# A nanobody against an ArsR-type helix-turn-helix protein

The target was an HTH arsR-type domain-containing protein, or possibly one domain of it, and the binder was a 121-residue nanobody.

Target sequence: MPGELPHPERSDIQLTDVLFALSDPERLAITRQLADGPLDMAECHATDPNLPKSTKSHFMKVLREAGVIRNEPNGRRRILTLRRDDLDALFPGLLDSVLRD

Starting nanobody: QVQLVESGGGSVQAGGSLRLSCAASGVEFSLYIMGWFRQAPGKQREFVAAILEDDDSPYYADSVKGRFTITRDNAKNTMYLQMDSLKPEDTAVYYCNARNNASPGSYFKYWGQGTQVTVSS

This is the structural model for those sequences.
Amino acid sequence: MPGELPHPERSDIQLTDVLFALSDPERLAITRQLADGPLDMAECHATDPNLPKSTKSHFMKVLREAGVIRNEPNGRRRILTLRRDDLDALFPGLLDSVLRD
Amino acid sequence: QVQLVESGGGSVQAGGSLRLSCAASGVEFSLYIMGWFRQAPGKQREFVAAILEDDDSPYYADSVKGRFTITRDNAKNTMYLQMDSLKPEDTAVYYCNARNNASPGSYFKYWGQGTQVTVSS
């Protein structure tokens, strides 16, 4: 499909990839924002106001390829969502601990 | 200061309808990402629906798609959730929220107090 990005199937998500994806303070902050609901790609910001756009794009790719987030088109926008159902099914309790506070 | 007040909750039989409202004060509603969440007893708060800030594009959780409709009236600074074809599984406290991250390093979020929805079989 034009405009679609690759996402791992639930069965292909690996714990070590998820833990690596969440090990960076900025990627964790992005993930925490998505715990509050979906965001437009353009509206999802790291905590560092000086972070280069190329670095933000890389963080989103790391999170997506690990199976932490979904990046999908919605009209003219790209919408980011947390793959909470998948991660809770595979790793019960993990996201609750990581997203606390 | 943003304040959010939900209303319109109540009890209804399965198959029925309710309309929730979320009235905001303190800021321009059109500058925020508005959303609805719900929390059933013993469960975590889950996403229901959202409106994106600049073109009113709705986004729905799969469990409510086709049954719920989110809208807003920026002139009244109010967001609505029309809930049709209600099921007992929709029973929860419903919360509205408002989020703004207009610039890097700035992220604001506000939550309402919640309104109870009870759907009887």

The site centred on the target's D36, G37, P38 and L39, at the end of a helix and the start of a loop. Nearby lay Q33, E43 and H45, along with R77 and a strand carrying I79 and T81. The nanobody met this surface mainly through CDR2 and CDR3, helped by framework F37 and F47.

All structures and outcomes here were computed rather than measured, so the binding effects may be mistaken. Numbering is sequential along each chain, and every mutation is in the nanobody.

## Trial 1: S57E and R99H

S57 in CDR2 grazed target R77, while R99 in CDR3 hydrogen-bonded to the target backbone at D36, G37 and P38. With both mutations, the nanobody was predicted to bind about as strongly, and the starting design stayed. H99 kept the D36 bond and the packing on D36, G37 and L39. New packing by binder I33 and A50 may have offset the lost bonds.

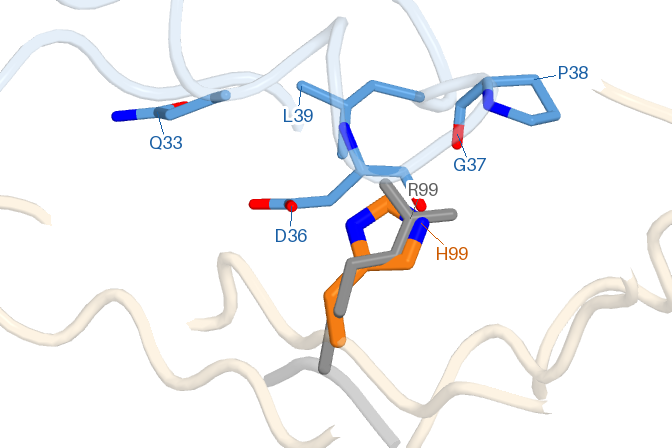
R99H beside target D36 to L39, with the old side chain gray, the new one orange and target residues blue. Here and below, any dashes link polar atoms that lie close in one sampled model; some don't hold up in repeat predictions, and the text doesn't count them.

## Trial 2: N101Q, G105Y and K109Y

N101 hydrogen-bonded at target E43 and H45, G105 brushed A46 and T47, and K109 formed a salt bridge with D36. The takeaway was that predicted binding deteriorated sharply. The variant could not be placed reliably. Losing the charge opposite D36 was one plausible cause.

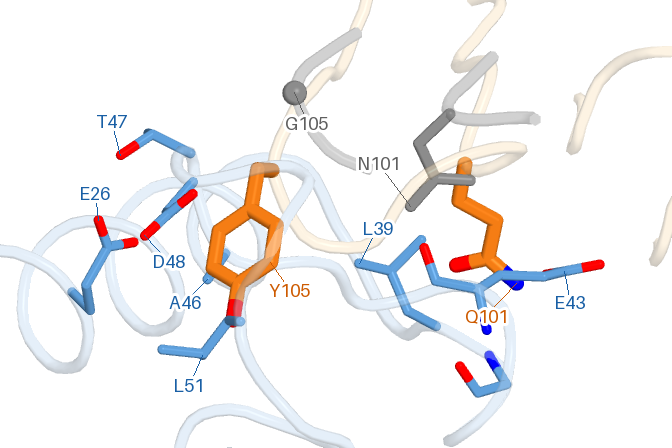
N101Q and G105Y, overlaid on the earlier pose near target E43, A46 and T47.

## Trial 3: A50F, S103Q, P104L and Y107Q

A50 lay lightly against target P38, and S103 against H45. P104 packed on H45 and P49, while Y107 rested on Q33 and hydrogen-bonded to D36. With these mutations, the complex was expected to be far less stable. Its geometry was uncertain, though glutamine could hardly have replaced the tyrosine's flat packing surface.

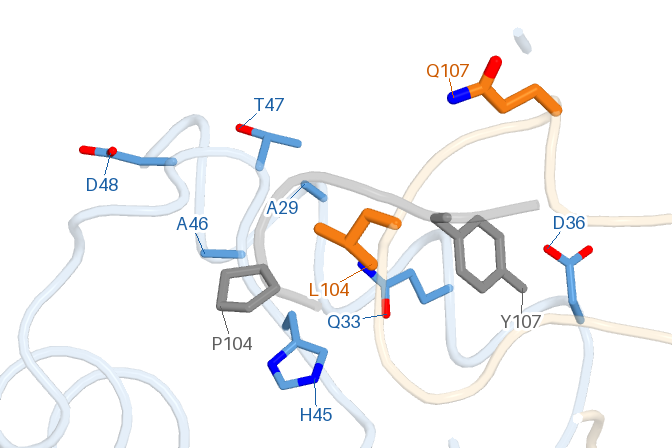
P104L and Y107Q, overlaid on the earlier pose near target Q33, D36 and H45.

## Trial 4: R99G, N101T and K109H

R99 held the target's D36 to P38 backbone, N101 contacted E43 and H45, and K109 paired with D36. Together the mutations severely impaired predicted binding. No dependable arrangement emerged, perhaps because two positive side chains around the acidic D36 went at once.

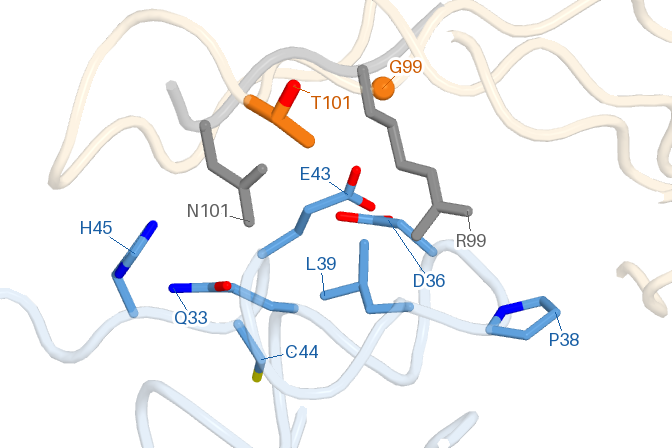
N101T and R99G, overlaid on the earlier pose near target D36, P38 and E43.

## Trial 5: A50F, N101D and S103R

A50 and S103 made only glancing contact with target P38 and H45, respectively, and N101 bonded to the E43 backbone. Relative to the starting design, this variant probably bound far worse in the prediction. Its placement was unresolved. Aspartate might have been repelled by E43, or phenylalanine might have crowded P38.

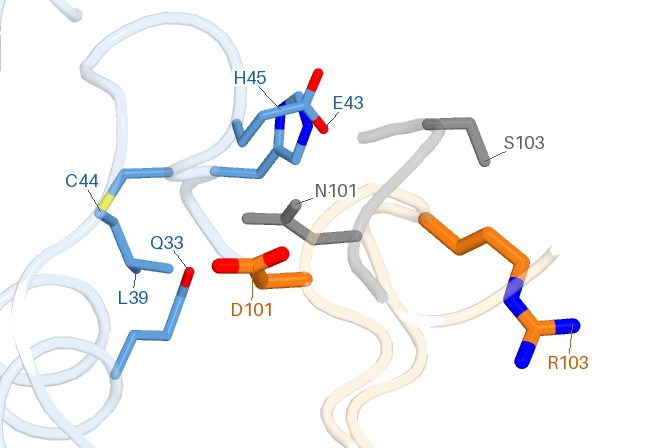
N101D and S103R near target E43, C44 and H45.

## Trial 6: D55E and R99P

D55 formed a salt bridge with target R77, and R99 bonded along the D36 to P38 backbone. So mutated, the nanobody appeared to bind much less tightly in the model. It found no clear orientation. Glutamate preserved the charge, so suspicion fell more on proline, which cannot donate hydrogen bonds and constrains the backbone.

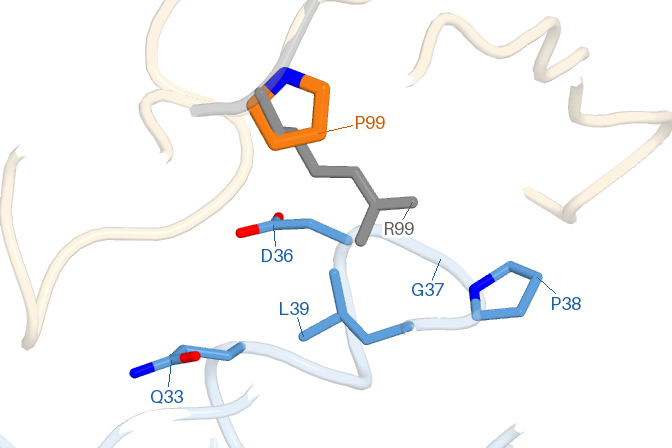
R99P, overlaid on the earlier pose beside target D36 to L39.

## Trial 7: E53L, D55H, Y59S and G105D

E53 sat against the like-charged target E43, D55 paired with R77, Y59 packed on P38, I79 and T81, and G105 skimmed A46 and T47. With all four replaced, the nanobody was predicted to bind far less strongly. No trustworthy complex resulted. Giving up both a salt bridge and an aromatic ring may have outweighed any relief of repulsion.

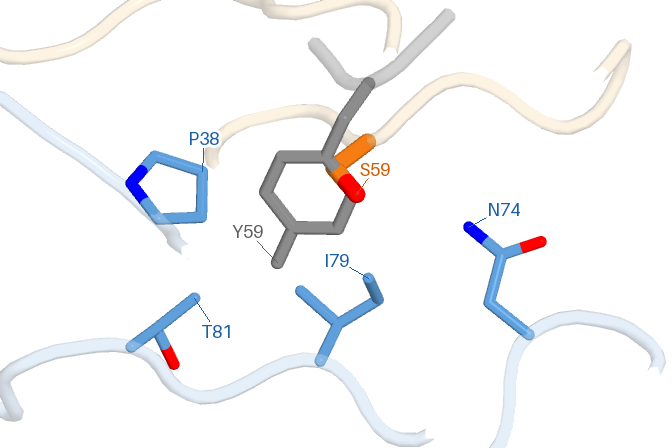
Y59S near target P38, I79 and T81.

## Trial 8: E53R, R99G, N101T and P104S

E53 faced target E43, R99 held the D36 to P38 backbone, N101 contacted E43 and H45, and P104 packed on H45 and P49. Here, computed binding deteriorated greatly. The docking was too uncertain to interpret, although R99's hydrogen bonds had again been removed with no evident substitute.

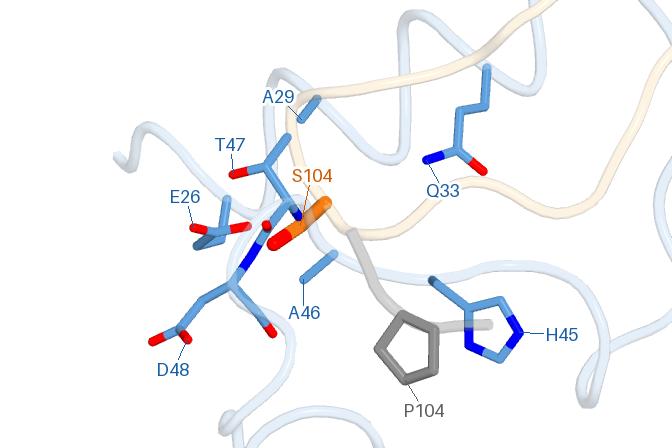
P104S, overlaid on the earlier pose near target H45 to D48.

## Trial 9: L52F and E53R

In CDR2, L52 packed only on target I79, and E53 pressed its negative charge close to E43. With this pair, the complex was predicted to be more stable, and it became the best design so far.

F52 spread across target P38, L39, D40, R77 and I79, while R53 formed a salt bridge with E43. Binder N101 lost its backbone bond to H45. The broader ring probably filled the surface better, and the charge reversal turned repulsion into attraction, though their separate contributions were unknown. Both were carried forward.

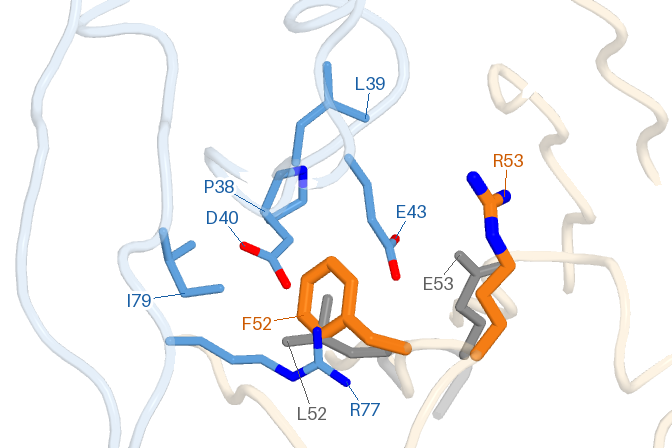
L52F and E53R among target P38, L39, E43, R77 and I79.

## Trial 10: R99G, A102Y and P104T

R99 now bonded to the target backbone at G37 and P38, A102 grazed H45, and P104 packed on P49. These mutations greatly impaired modelled binding. The binder's position became uncertain, suggesting that the new CDR2 could not make up for this altered CDR3.

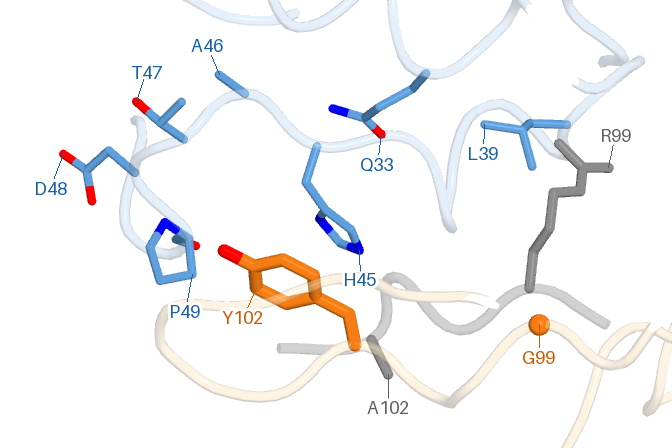
R99G and A102Y near target L39 and H45.

## Trial 11: R99G and Y107V

R99 packed on target D36 and G37, and Y107 contacted Q33 and D36. Against the best design so far, the variant was predicted to bind far worse. Neither replacement kept a lasting contact, and binder N97 and K109 lost their bonds to D36. Framework R45 gained a salt bridge to that aspartate, apparently too little compensation for the disrupted network.

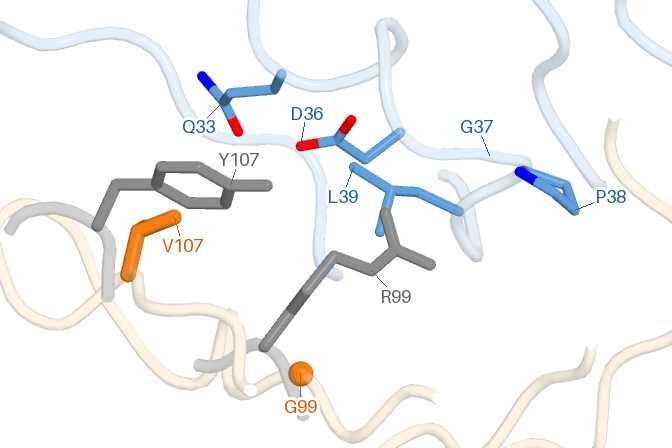
R99G and Y107V near target Q33, D36 and G37.

## Trial 12: Y59N and N101S

Y59 covered target P38, N74, I79 and T81, and N101 bonded to the E43 backbone. With these mutations, the nanobody appeared to bind less tightly in the prediction. Both new residues merely brushed the target, probably being too short to preserve the packing and the hydrogen bond.

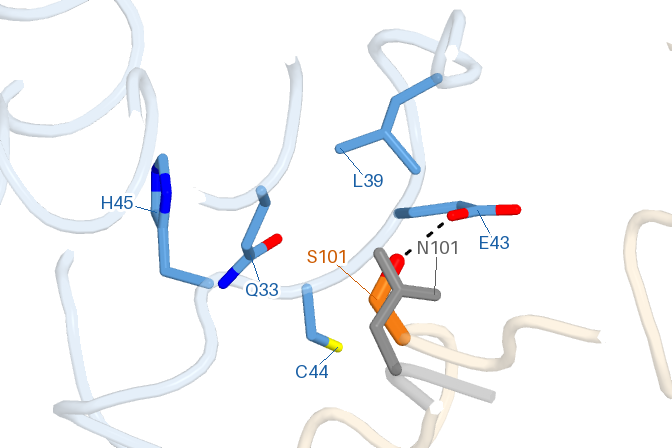
N101S near target L39, E43 and C44.

## Trial 13: I33R, P58T, R99V and N101T

I33 in CDR1 scarcely reached target L39 and E43, and P58 made a backbone hydrogen bond to N74. R99 bonded to the G37 and P38 backbone, and N101 to that of E43. With these four mutations, the nanobody was predicted to bind more strongly, and all were carried forward.

Binder R33 now hydrogen-bonded to the backbone of D36, G37 and P38, while V99 made only light contact. An arginine from CDR1 had apparently taken over the job of the one in CDR3. T58 kept the N74 bond, T101 bonded at both E43 and H45, and binder W111 gained packing on D36. The gain could not be assigned to one mutation.

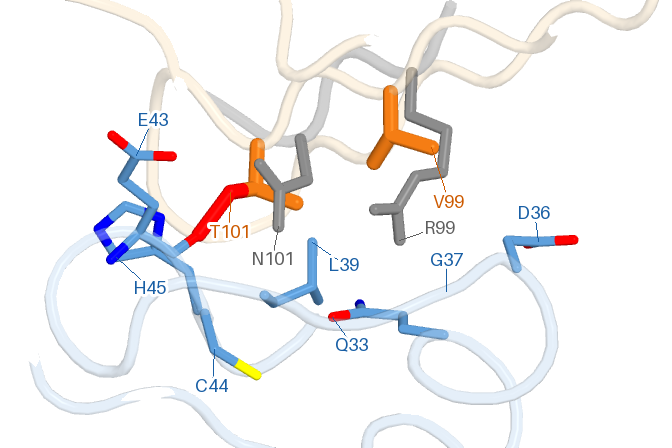
N101T and R99V near target D36, L39, E43 and H45.

## Trial 14: V99N and S103N

V99 lightly touched target D36 and L39, as S103 did H45. The result was that predicted binding deteriorated steeply. Both asparagines remained peripheral, but binder R33 lost its bond and packing at G37, and framework Q44 lost a bond to target R84. Valine may have helped to position the arginine.

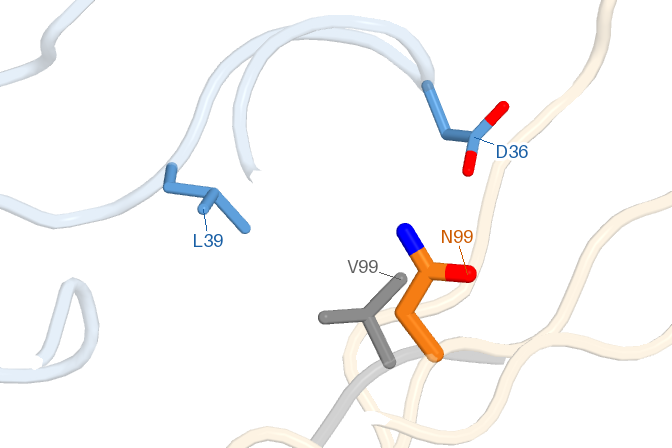
V99N beside target D36 and L39.

## Trial 15: F29I and V99G

F29 in CDR1 had no persistent target contact, and V99 skimmed D36 and L39. With both changed, the modelled complex was much less stable. Neither replacement engaged the target, and binder R33 again let go of G37. That repetition suggested a supporting role for valine, although neither trial changed it alone.

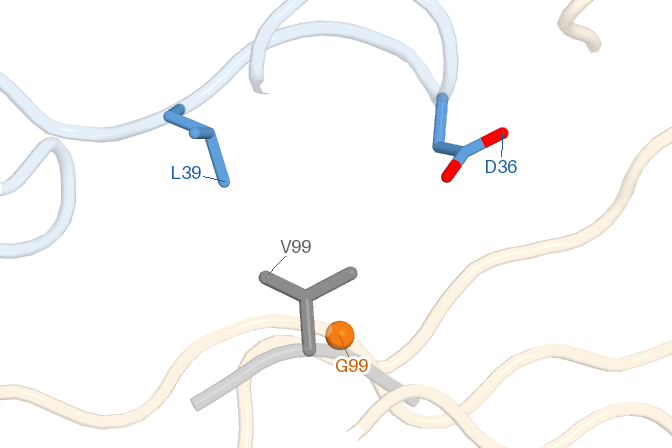
V99G beside target D36 and L39.

## Trial 16: F52S, R53N, P104F and G105R

F52 packed from target P38 across to I79, R53 paired with E43, P104 rested on H45 and P49, and G105 bonded backbone to backbone with A46. This set badly impaired computed binding. No credible placement was found, plausibly because CDR2 lost both its broad packing and its E43 salt bridge.

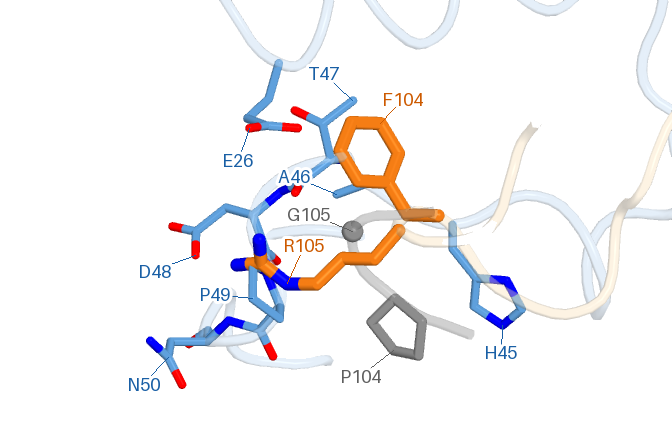
P104F and G105R, overlaid on the earlier pose near target H45 to P49.

## Trial 17: E28T, S103E, P104S and K109D

E28 stood clear of the target, S103 grazed H45, P104 packed on H45 and P49, and K109 paired with D36. Relative to the best design so far, predicted binding was far worse. D109 put a negative charge beside D36, the likeliest culprit. Binder R33 also lost its hold on G37, and T101 its bond to E43.

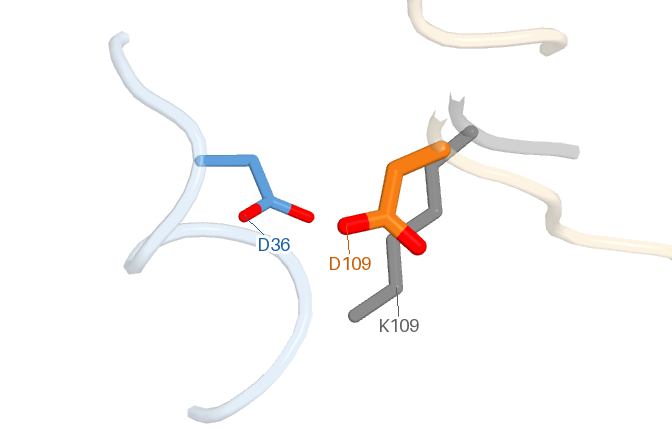
K109D beside target D36.

## Trial 18: F29I, P104S and F108V

Neither F29 nor F108 touched the target consistently, whereas P104 packed on H45 and P49. With these mutations, the nanobody appeared to bind more tightly in the model, and all three were kept.

None of the new side chains made a lasting contact. Binder A102 gained a backbone bond to H45 and A50 packed on P38, but other contacts went, including G105's bond to A46. The contacts did not clearly explain the gain, though CDR3 may have settled differently.

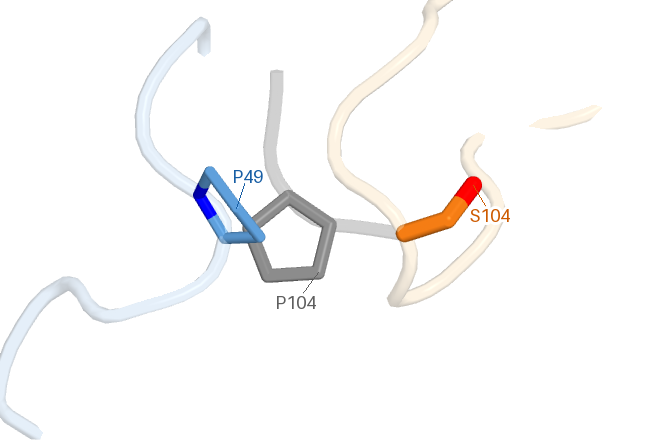
P104S near target P49, with the previous binder overlaid on the new pose.

## Trial 19: Y59K, S103W and S104Y

Y59 packed on target P38, I79 and T81 and hydrogen-bonded to E72, while neither serine engaged the target. With these mutations, the nanobody was predicted to bind less strongly. K59 kept the packing partners but lost the E72 bond. W103 packed extensively around target H45 and L51, and Y104 reached P49 and L51. Those additions may not have repaid the loss of the tyrosine at 59.

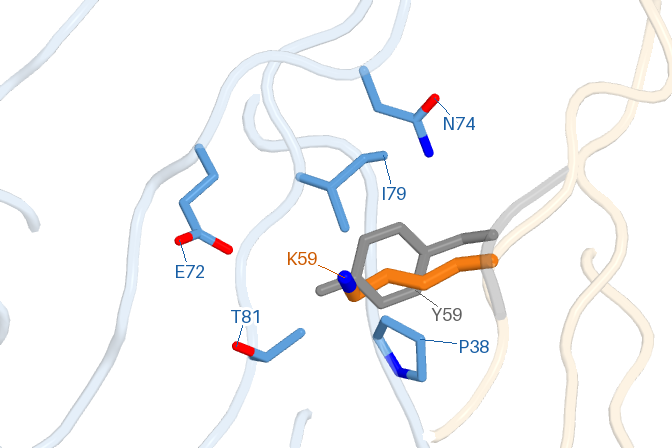
Y59K near target P38, E72, I79 and T81.

## The final design

The best design overall came from trial 18 and carried F29I, I33R, L52F, E53R, P58T, R99V, N101T, P104S and F108V. It was predicted to bind far better than the starting nanobody, with a confidently modelled interface.

Final sequence: QVQLVESGGGSVQAGGSLRLSCAASGVEISLYRMGWFRQAPGKQREFVAAIFRDDDSTYYADSVKGRFTITRDNAKNTMYLQMDSLKPEDTAVYYCNAVNTASSGSYVKYWGQGTQVTVSS

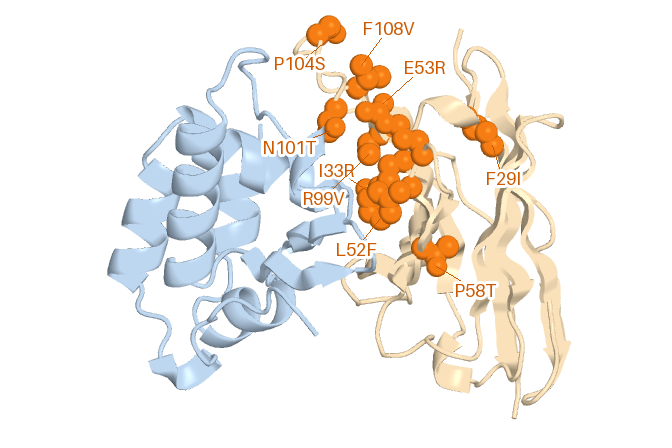
The final complex, with the target pale blue, the binder pale orange and the mutated side chains as orange spheres.

## What this target wants from a binder

The predictions favored a hydrogen-bond donor reaching the target's D36 to P38 backbone, best supplied by arginine at binder position 33 with valine at 99. Target D36 suited a ring of partners: binder N97, Y107, W111 and the positive K109.

They also favored aromatic packing around target P38 and I79, from binder F47, F52 and Y59. Binder D55 complemented target R76 and R77. Arginine at 53 avoided an acid facing E43, although its salt bridge did not persist in the final model. Near target H45, the compact binder residues T101, A102 and G105 bonded through their backbones.

The predictions argued against an acid at 109, glycine at 99, replacing Y59 or Y107, and counting on bulky residues at the CDR3 tip. Because mutations always came in groups, these preferences remained inferences.